# Nanobody mutations against a Pseudomonas CdiI protein

Target, a CdiI immunity protein domain-containing protein from Pseudomonas: MKTDQYANLSRLLGCYFHQDWTEEFSDSNHVFEEIVKCEPLSCLRDSVKEIEHLLSQPMTETDYSEIMTTTLGCYFEPSSEHTHYSDWLSKMAIYFTSQQ

Starting nanobody, numbered sequentially along the chain: QVQLQESGGGLVQPGSSLRLSCAASGFDFDDYSMHWVRQAPGKGPEWVSIILALSRITEYATSVKGRFSISRDNPSKTLYLQMNSLRPEDSAVYYCARVVYRDSPGGDRIGPDYRGQGTQVTVSS

Modelled complex:
Amino acid sequence: MKTDQYANLSRLLGCYFHQDWTEEFSDSNHVFEEIVKCEPLSCLRDSVKEIEHLLSQPMTETDYSEIMTTTLGCYFEPSSEHTHYSDWLSKMAIYFTSQQ
Amino acid sequence: QVQLQESGGGLVQPGSSLRLSCAASGFDFDDYSMHWVRQAPGKGPEWVSIILALSRITEYATSVKGRFSISRDNPSKTLYLQMNSLRPEDSAVYYCARVVYRDSPGGDRIGPDYRGQGTQVTVSS
């Protein structure tokens, strides 16, 4: 898998969902809100396209766990919000395309 | 010039179905996520549904989930809203809009770009 095709997503996940992210944010919605406030418009738009591409791949939740934690550097654990990576990524993409 | 033209509204009884269409021109329709938004008299705009450009992931307002279905046909550059089990509270002017990212000081950075006159849906009891 080419990691450069997910560069915007990887930066966002690594920066905002870092190992201590729950010390700053109570849940992932609060993180999404901060990203929308603070990030360049091009980053939001391009990250949506990267998420959509990732979701188009024929992957299991185990495949998602591997990619999200090791390749993309994301410390969000879907079980903490009673969700799966695929549903969570869909939620993120919707959040970045909808007026909050 | 970006154009969006909504059609398919009408006067119907509760429980009826309608299918709205939105004809797009003047931009690359395939690259844009699209909204349906409605506005009843004396109220602000109410978001109804979105469909994403690439993945076709959809989401709906709670008030319409399970009754409405958004779809798109990229070859014909047309967005649709299938509305089933219509209720009087669904009465509104319905607008389609593309998602845009605006450099808007102090305003919404992401939101609908309205270009059409809308189509009136009236559900009378």
């Amino acid at each position: 898998m080419k990691t450069d095709q997910y560069a915007n997503l990887s930066r966002l996940l690594g920066c905002y969902f870092h190992q201590d992210w729950t010390e700053e944010f109570s849940d992932s919605n609060h993180v999404f809100e901060e990203i929308v406030k603070c990030e360049p418009l091009s980053c939001l738009r391009d990250s949506v396209k990267e998420i959509e591409h990732l979701l188009s791949q024929p992957m299991t939740e185990t495949d998602y766990s591997e990619i999200m934690t090791t390749t993309l550097g994301c410390y969000f654990e879907p079980s903490s919000e009673h969700t799966h990576y695929s549903d969570w990524l869909s939620k993120m993409a919707i959040y970045f395309t909808s007026q909050q | 010039q970006v154009q969006l033209q909504e059609s398919g509204g009408g006067l119907v009884q509760p429980g009826s179905s309608l299918r709205l269409s939105c004809a797009a021109s003047g931009f690359d329709f395939d690259d844009y996520s699209m909204h349906w938004v409605r506005q009843a008299p004396g109220k602000g705009p109410e978001w109804v549904s979105i469909i994403l450009a690439l993945s076709r992931i959809t989401e709906y307002a709670t008030s319409v989930k399970g009754r409405f279905s958004i779809s798109r046909d990229n070859p014909s550059k047309t967005l649709y809203l299938q509305m089933n089990s219509l209720r009087p509270e669904d009465s509104a002017v319905y607008y389609c809009a593309r998602v845009v990212y605006r450099d808007s000081p102090g305003g919404d950075r992401i939101g609908p770009d309205y270009r059409g006159q809308g189509t009136q849906v009236t559900v009378s009891s």

All structures and outcomes here were computed, and none was tested at the bench.

1. The takeaway for R102Y: predicted binding deteriorated. In the nanobody's CDR3, R102 had only grazed target L41, and the tyrosine found no lasting partner. Neighbouring Y101 lost target L41, while binder I110 traded target F96 for L41 and Q99. The cost may have come from this indirect rearrangement. The starting design remained the parent.

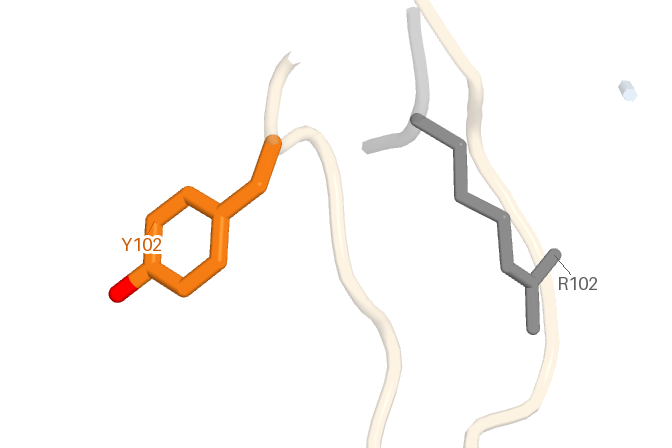
R102Y, with the old side chain gray and the new one orange; target residues, blue in close-ups, are too distant to appear here. The close-ups each come from a single predicted structure, whose polar contacts are dashed; the text follows the consensus of the predictions, so the two can differ.

2. Status of I110H: predicted affinity fell far below the parent's. I110, in CDR3, had rested against target F96 and T97. The variant could not be placed reliably on the target, so its contacts were unknown. A polar imidazole was probably a poor substitute for a branched hydrocarbon on this patch.

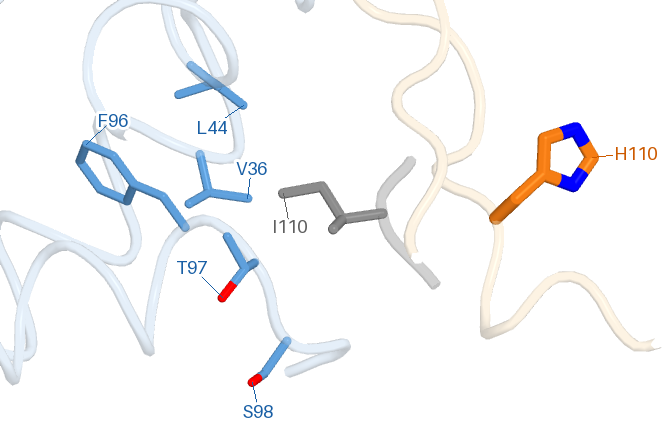
I110H overlaid on the parent's pose, with target V36, L44, F96, T97 and S98.

3. The model said R109Y strengthened the interface. The CDR3 arginine had hydrogen-bonded to the backbone of target V36 and E39 and leaned on L41, whereas the tyrosine only brushed target L41 and Q99. Among other shifts, binder I110 exchanged target F96 for L41, and binder L54 exchanged target K49 for H53. Releasing the arginine's bonds may have let the loop settle more favorably. R109Y was carried forward.

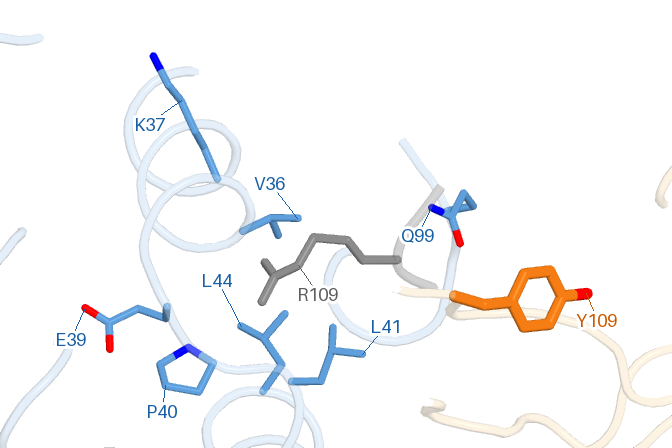
R109Y, with target V36, E39, L41 and Q99 among the surrounding residues.

4. Once I57N+Y101Q was made, the modelled interaction was severely undermined. In the parent, CDR2 residue I57 lay against target S90 and I94, while CDR3 residue Y101 covered target L44 and R45 and hydrogen-bonded to the F96 backbone. The variant had no trustworthy pose. Both amides offered less nonpolar surface, a plausible cause, but their effects could not be separated.

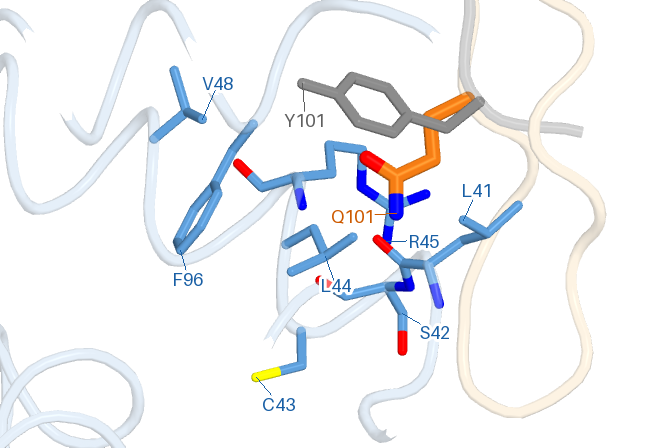
Y101Q overlaid on the parent's pose, near target L41, L44, R45 and F96.

5. L54N probably left the nanobody binding about as tightly, according to the prediction. This CDR2 position kept its packing and backbone hydrogen bond with target E52 but lost target H53, and binder S55 lost its hydrogen bonds to that glutamate. Leucine seemed dispensable, perhaps because position 54 worked largely through its main chain. The parent was kept.

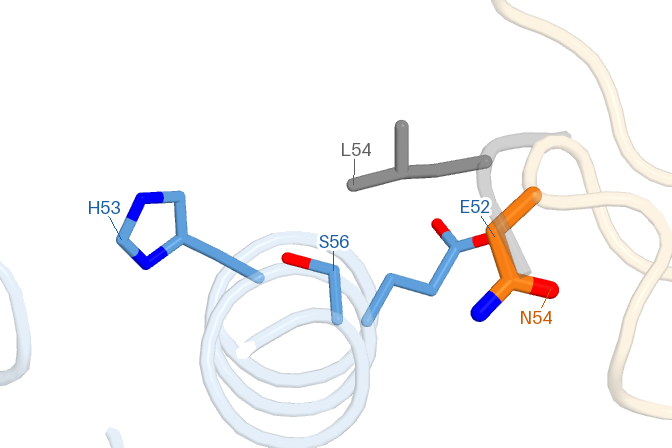
L54N beside target E52, H53 and S56.

6. The takeaway for I57V: computed binding improved. Valine touched the same target residues as isoleucine, S90 and I94, so the contacts did not explain the gain. A side chain one carbon smaller, still branched and hydrophobic, may have fitted the helix surface more comfortably. I57V joined R109Y in the parent.

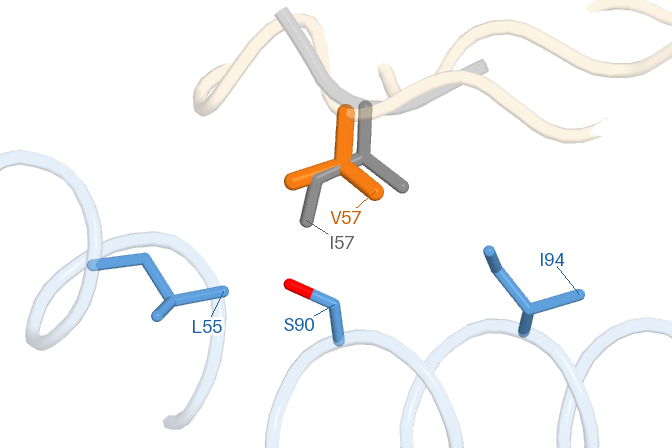
I57V beside target L55, S90 and I94.

7. Status of S55G: predicted affinity dropped sharply against the parent. The CDR2 serine had held target E52 through packing and both side-chain and backbone hydrogen bonds, and glycine kept only the backbone bond. The pose shifted, with binder R56 gaining a backbone bond to target E52 while Y101 lost target L44 and its bond to F96. The damage seemed to extend into CDR3.

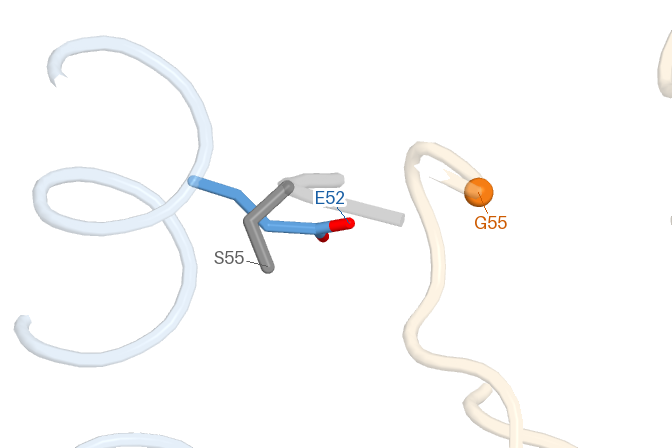
S55G and target E52, with the parent superposed on the new pose.

8. The model said G107N left the interface about as strong as before. Neither glycine nor asparagine at this CDR3 position made a persistent target contact, consistent with the neutral result. The parent did not change in this round.

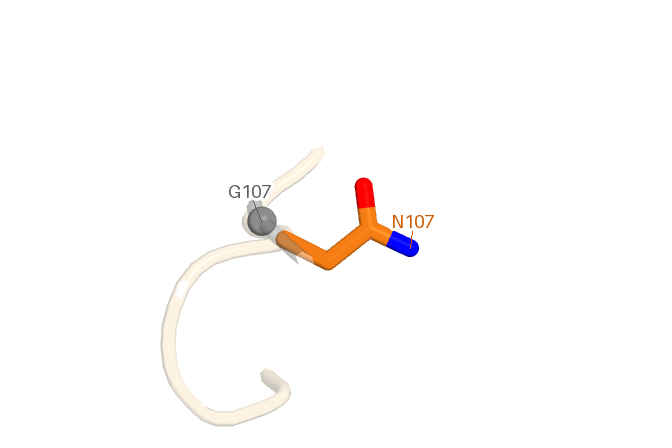
G107N, with no target residue near enough to draw.

9. Once H35N+S55G was made, the predicted interaction was greatly weakened. H35, in CDR1, had skimmed target T97, and asparagine did not keep that contact. Binder G55 again held only a backbone bond to target E52, the pose moved, and Y101 lost target L44 and F96. The resemblance to round 7 suggested that S55G was enough to account for the loss, leaving the effect of H35N unclear.

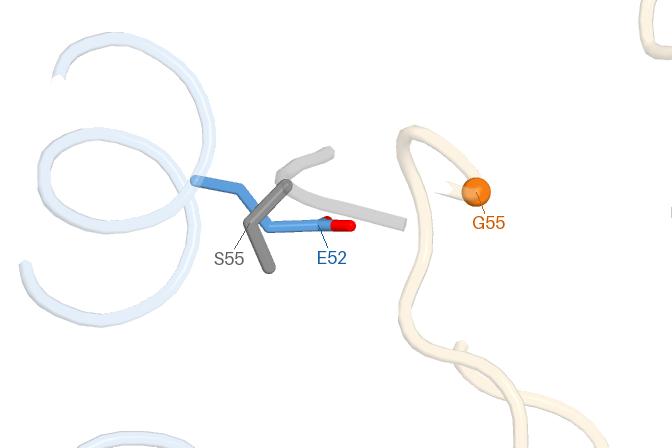
The S55G site of H35N+S55G and target E52, with the parent superposed on the new pose.

10. A53G probably left the nanobody binding far less tightly, as modelled. This CDR2 residue kept its backbone hydrogen bond to target E52, yet over in CDR3, I110 lost target S98 and its main-chain bond with Q99. Extra flexibility might have altered how this parent sat, but the local contacts offered no explanation.

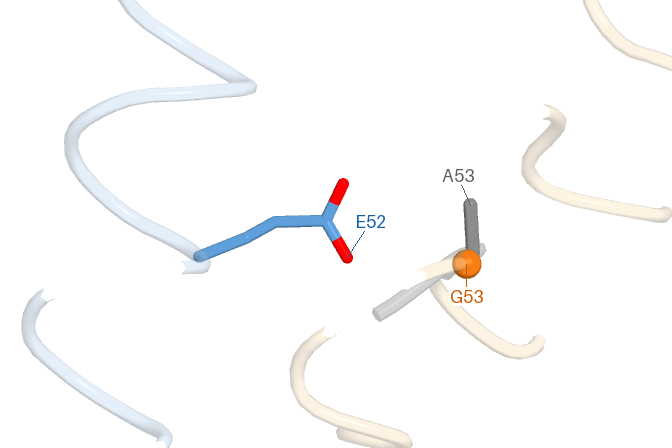
A53G beside target E52.

11. The takeaway for S55G+G107N: predicted binding improved. Binder G55 gave up the serine's side-chain contacts but kept the backbone bond to target E52, and N107 still had no stable partner. Binder R56 gained both packing and a backbone bond with target E52, binder L52 reached target V48, and L54 lost target H53. This time Y101 kept its hold. On the same parent, S55G alone had been very damaging and G107N alone neutral, so the gain needed both. Perhaps asparagine restrained CDR3 while CDR2 adjusted. Both mutations entered the parent.

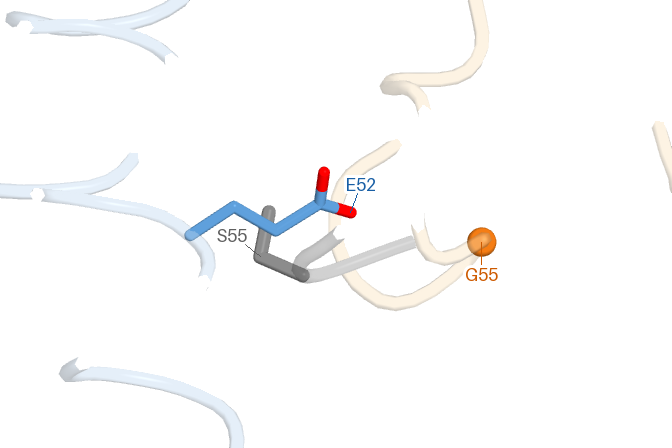
The S55G site of S55G+G107N and target E52, with the preceding design superposed on the new pose.

12. Status of A53G on the updated parent: predicted affinity was roughly retained. The backbone bond to target E52 persisted, binder D31 gained a salt bridge with target K49, and binder L52 lost target I94. Unlike in round 10, binder I110 kept its contacts, suggesting that tolerance of glycine here depended on the surrounding loops. The parent kept alanine.

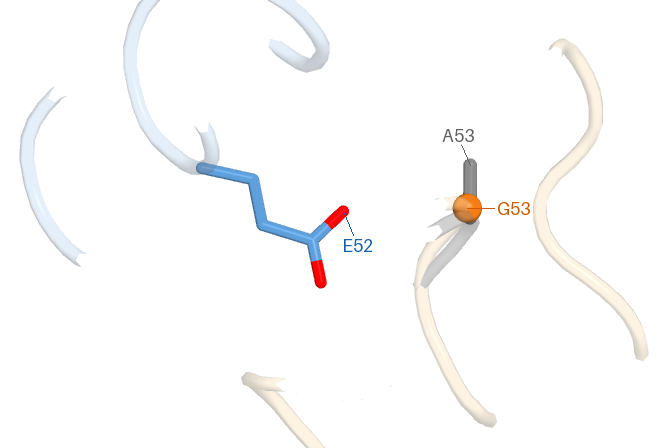
A53G in the updated background, beside target E52.

13. The model said Y101M weakened the interface greatly. Methionine still lay against target L44 and R45 and added a backbone bond to R45, but it lost the tyrosine's contact with target L41 and hydrogen bond to the F96 backbone. Binder I50 and V99 also came away from target T97. The site appeared to need a broad ring tipped with a hydrogen-bond donor, and methionine offered neither feature.

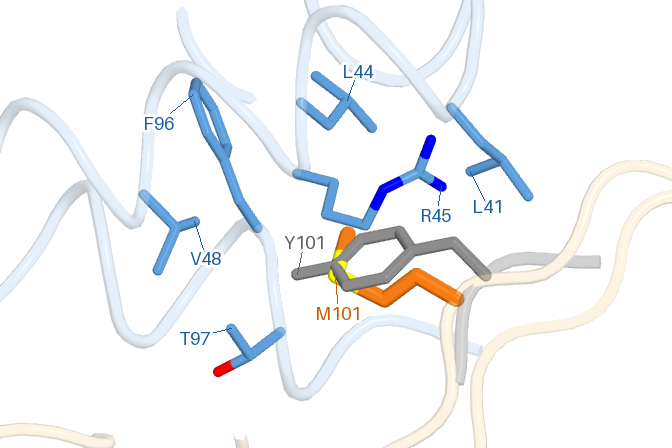
Y101M among target L41, L44, R45, V48, F96 and T97.

14. Once Y109Q+I110H was made, the computed interaction was badly undermined. Binder Y109 had touched the target only lightly, but I110 had nestled against target L41, T97, S98 and Q99, with a main-chain bond to Q99. Neither replacement held a contact, and binder Y101 lost target L41 and L44. Round 2 made I110H the likelier cause, although Y109Q was not tested alone.

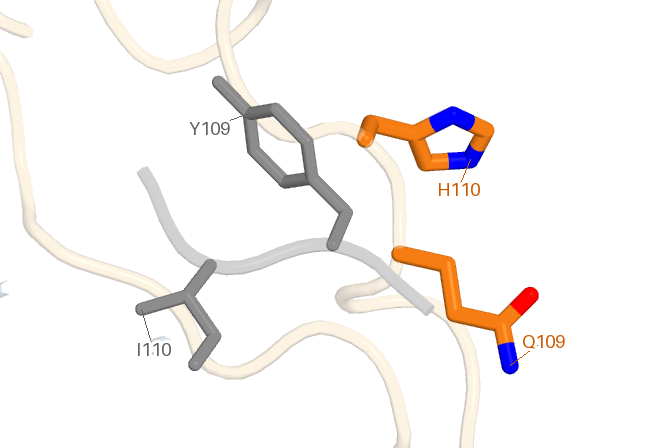
Y109Q+I110H, with the parent superposed on the new pose and no target residue near enough to draw.

15. V57Y probably left the nanobody binding less tightly, by the prediction. Tyrosine kept target S90 but exchanged target I94 for L55, and binder G55 and R56 both lost their backbone bonds to target E52. The bulky ring may have displaced the CDR2 turn, in keeping with the preference for valine over isoleucine.

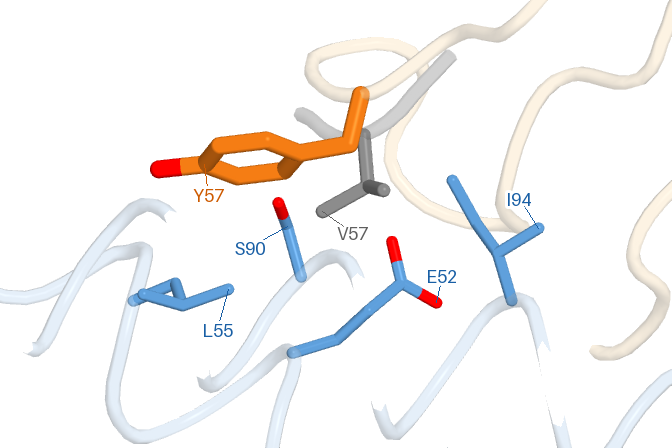
V57Y beside target E52, L55, S90 and I94.

16. The takeaway for G55K: expected binding held about steady. Lysine made no lasting contact, and both it and binder R56 let go of target E52. New contacts may have compensated, as binder L54 and R56 met target L55 and binder D31 formed a backbone bond with target K49. Glycine was apparently not essential in this background, but the parent was kept.

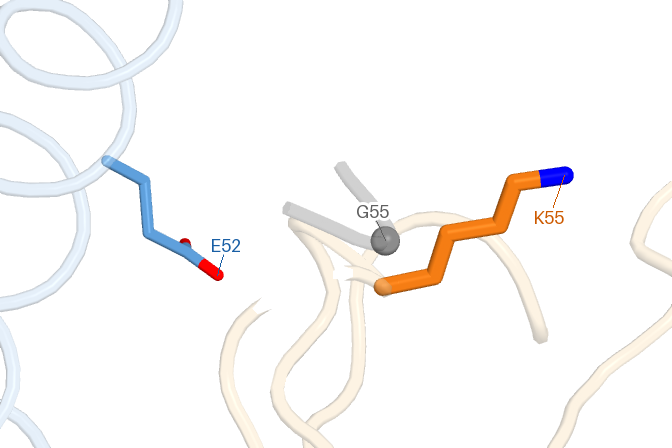
G55K beside target E52.

The best design was the round 11 variant, S55G+I57V+G107N+R109Y relative to the start. Its predicted binding was far better than the starting design's, and its interface was modelled with confidence.

Final sequence: QVQLQESGGGLVQPGSSLRLSCAASGFDFDDYSMHWVRQAPGKGPEWVSIILALGRVTEYATSVKGRFSISRDNPSKTLYLQMNSLRPEDSAVYYCARVVYRDSPGNDYIGPDYRGQGTQVTVSS

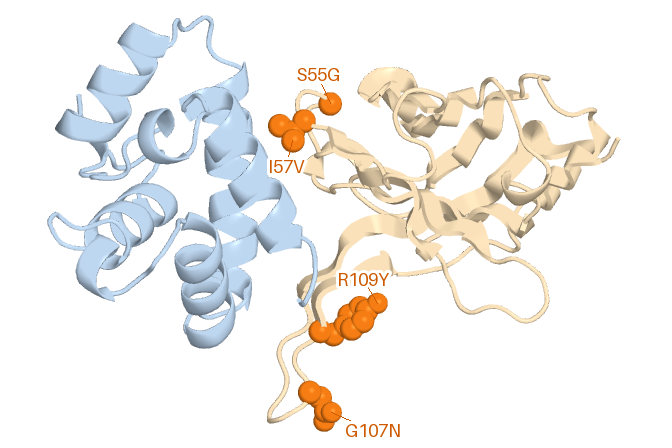
The final complex, with the target pale blue, the nanobody pale orange and side chains that differ from the start as orange spheres.

Overall, the predictions favored two CDR3 anchors. One was tyrosine at 101, spanning target L41, L44 and R45 and bonding to the F96 backbone. The other was isoleucine at 110, against target L41 and T97 to Q99. In CDR2, they favored backbone hydrogen bonds from positions 53 to 56 to target E52, flanked by hydrophobic side chains: binder L52 on target V48 and I94, and a compact valine at 57 on target S90 and I94. Binder I50 and V99 covered target T97, and tyrosine was preferred to arginine at 109 despite touching less.

The predictions disfavored methionine at binder position 101, histidine at 110, tyrosine at 57 or 102, and polar amides at 57 and 101 together. Glycine in CDR2 was best judged in combination: it helped at 55 only alongside N107, and was tolerated at 53 only once that pair was present.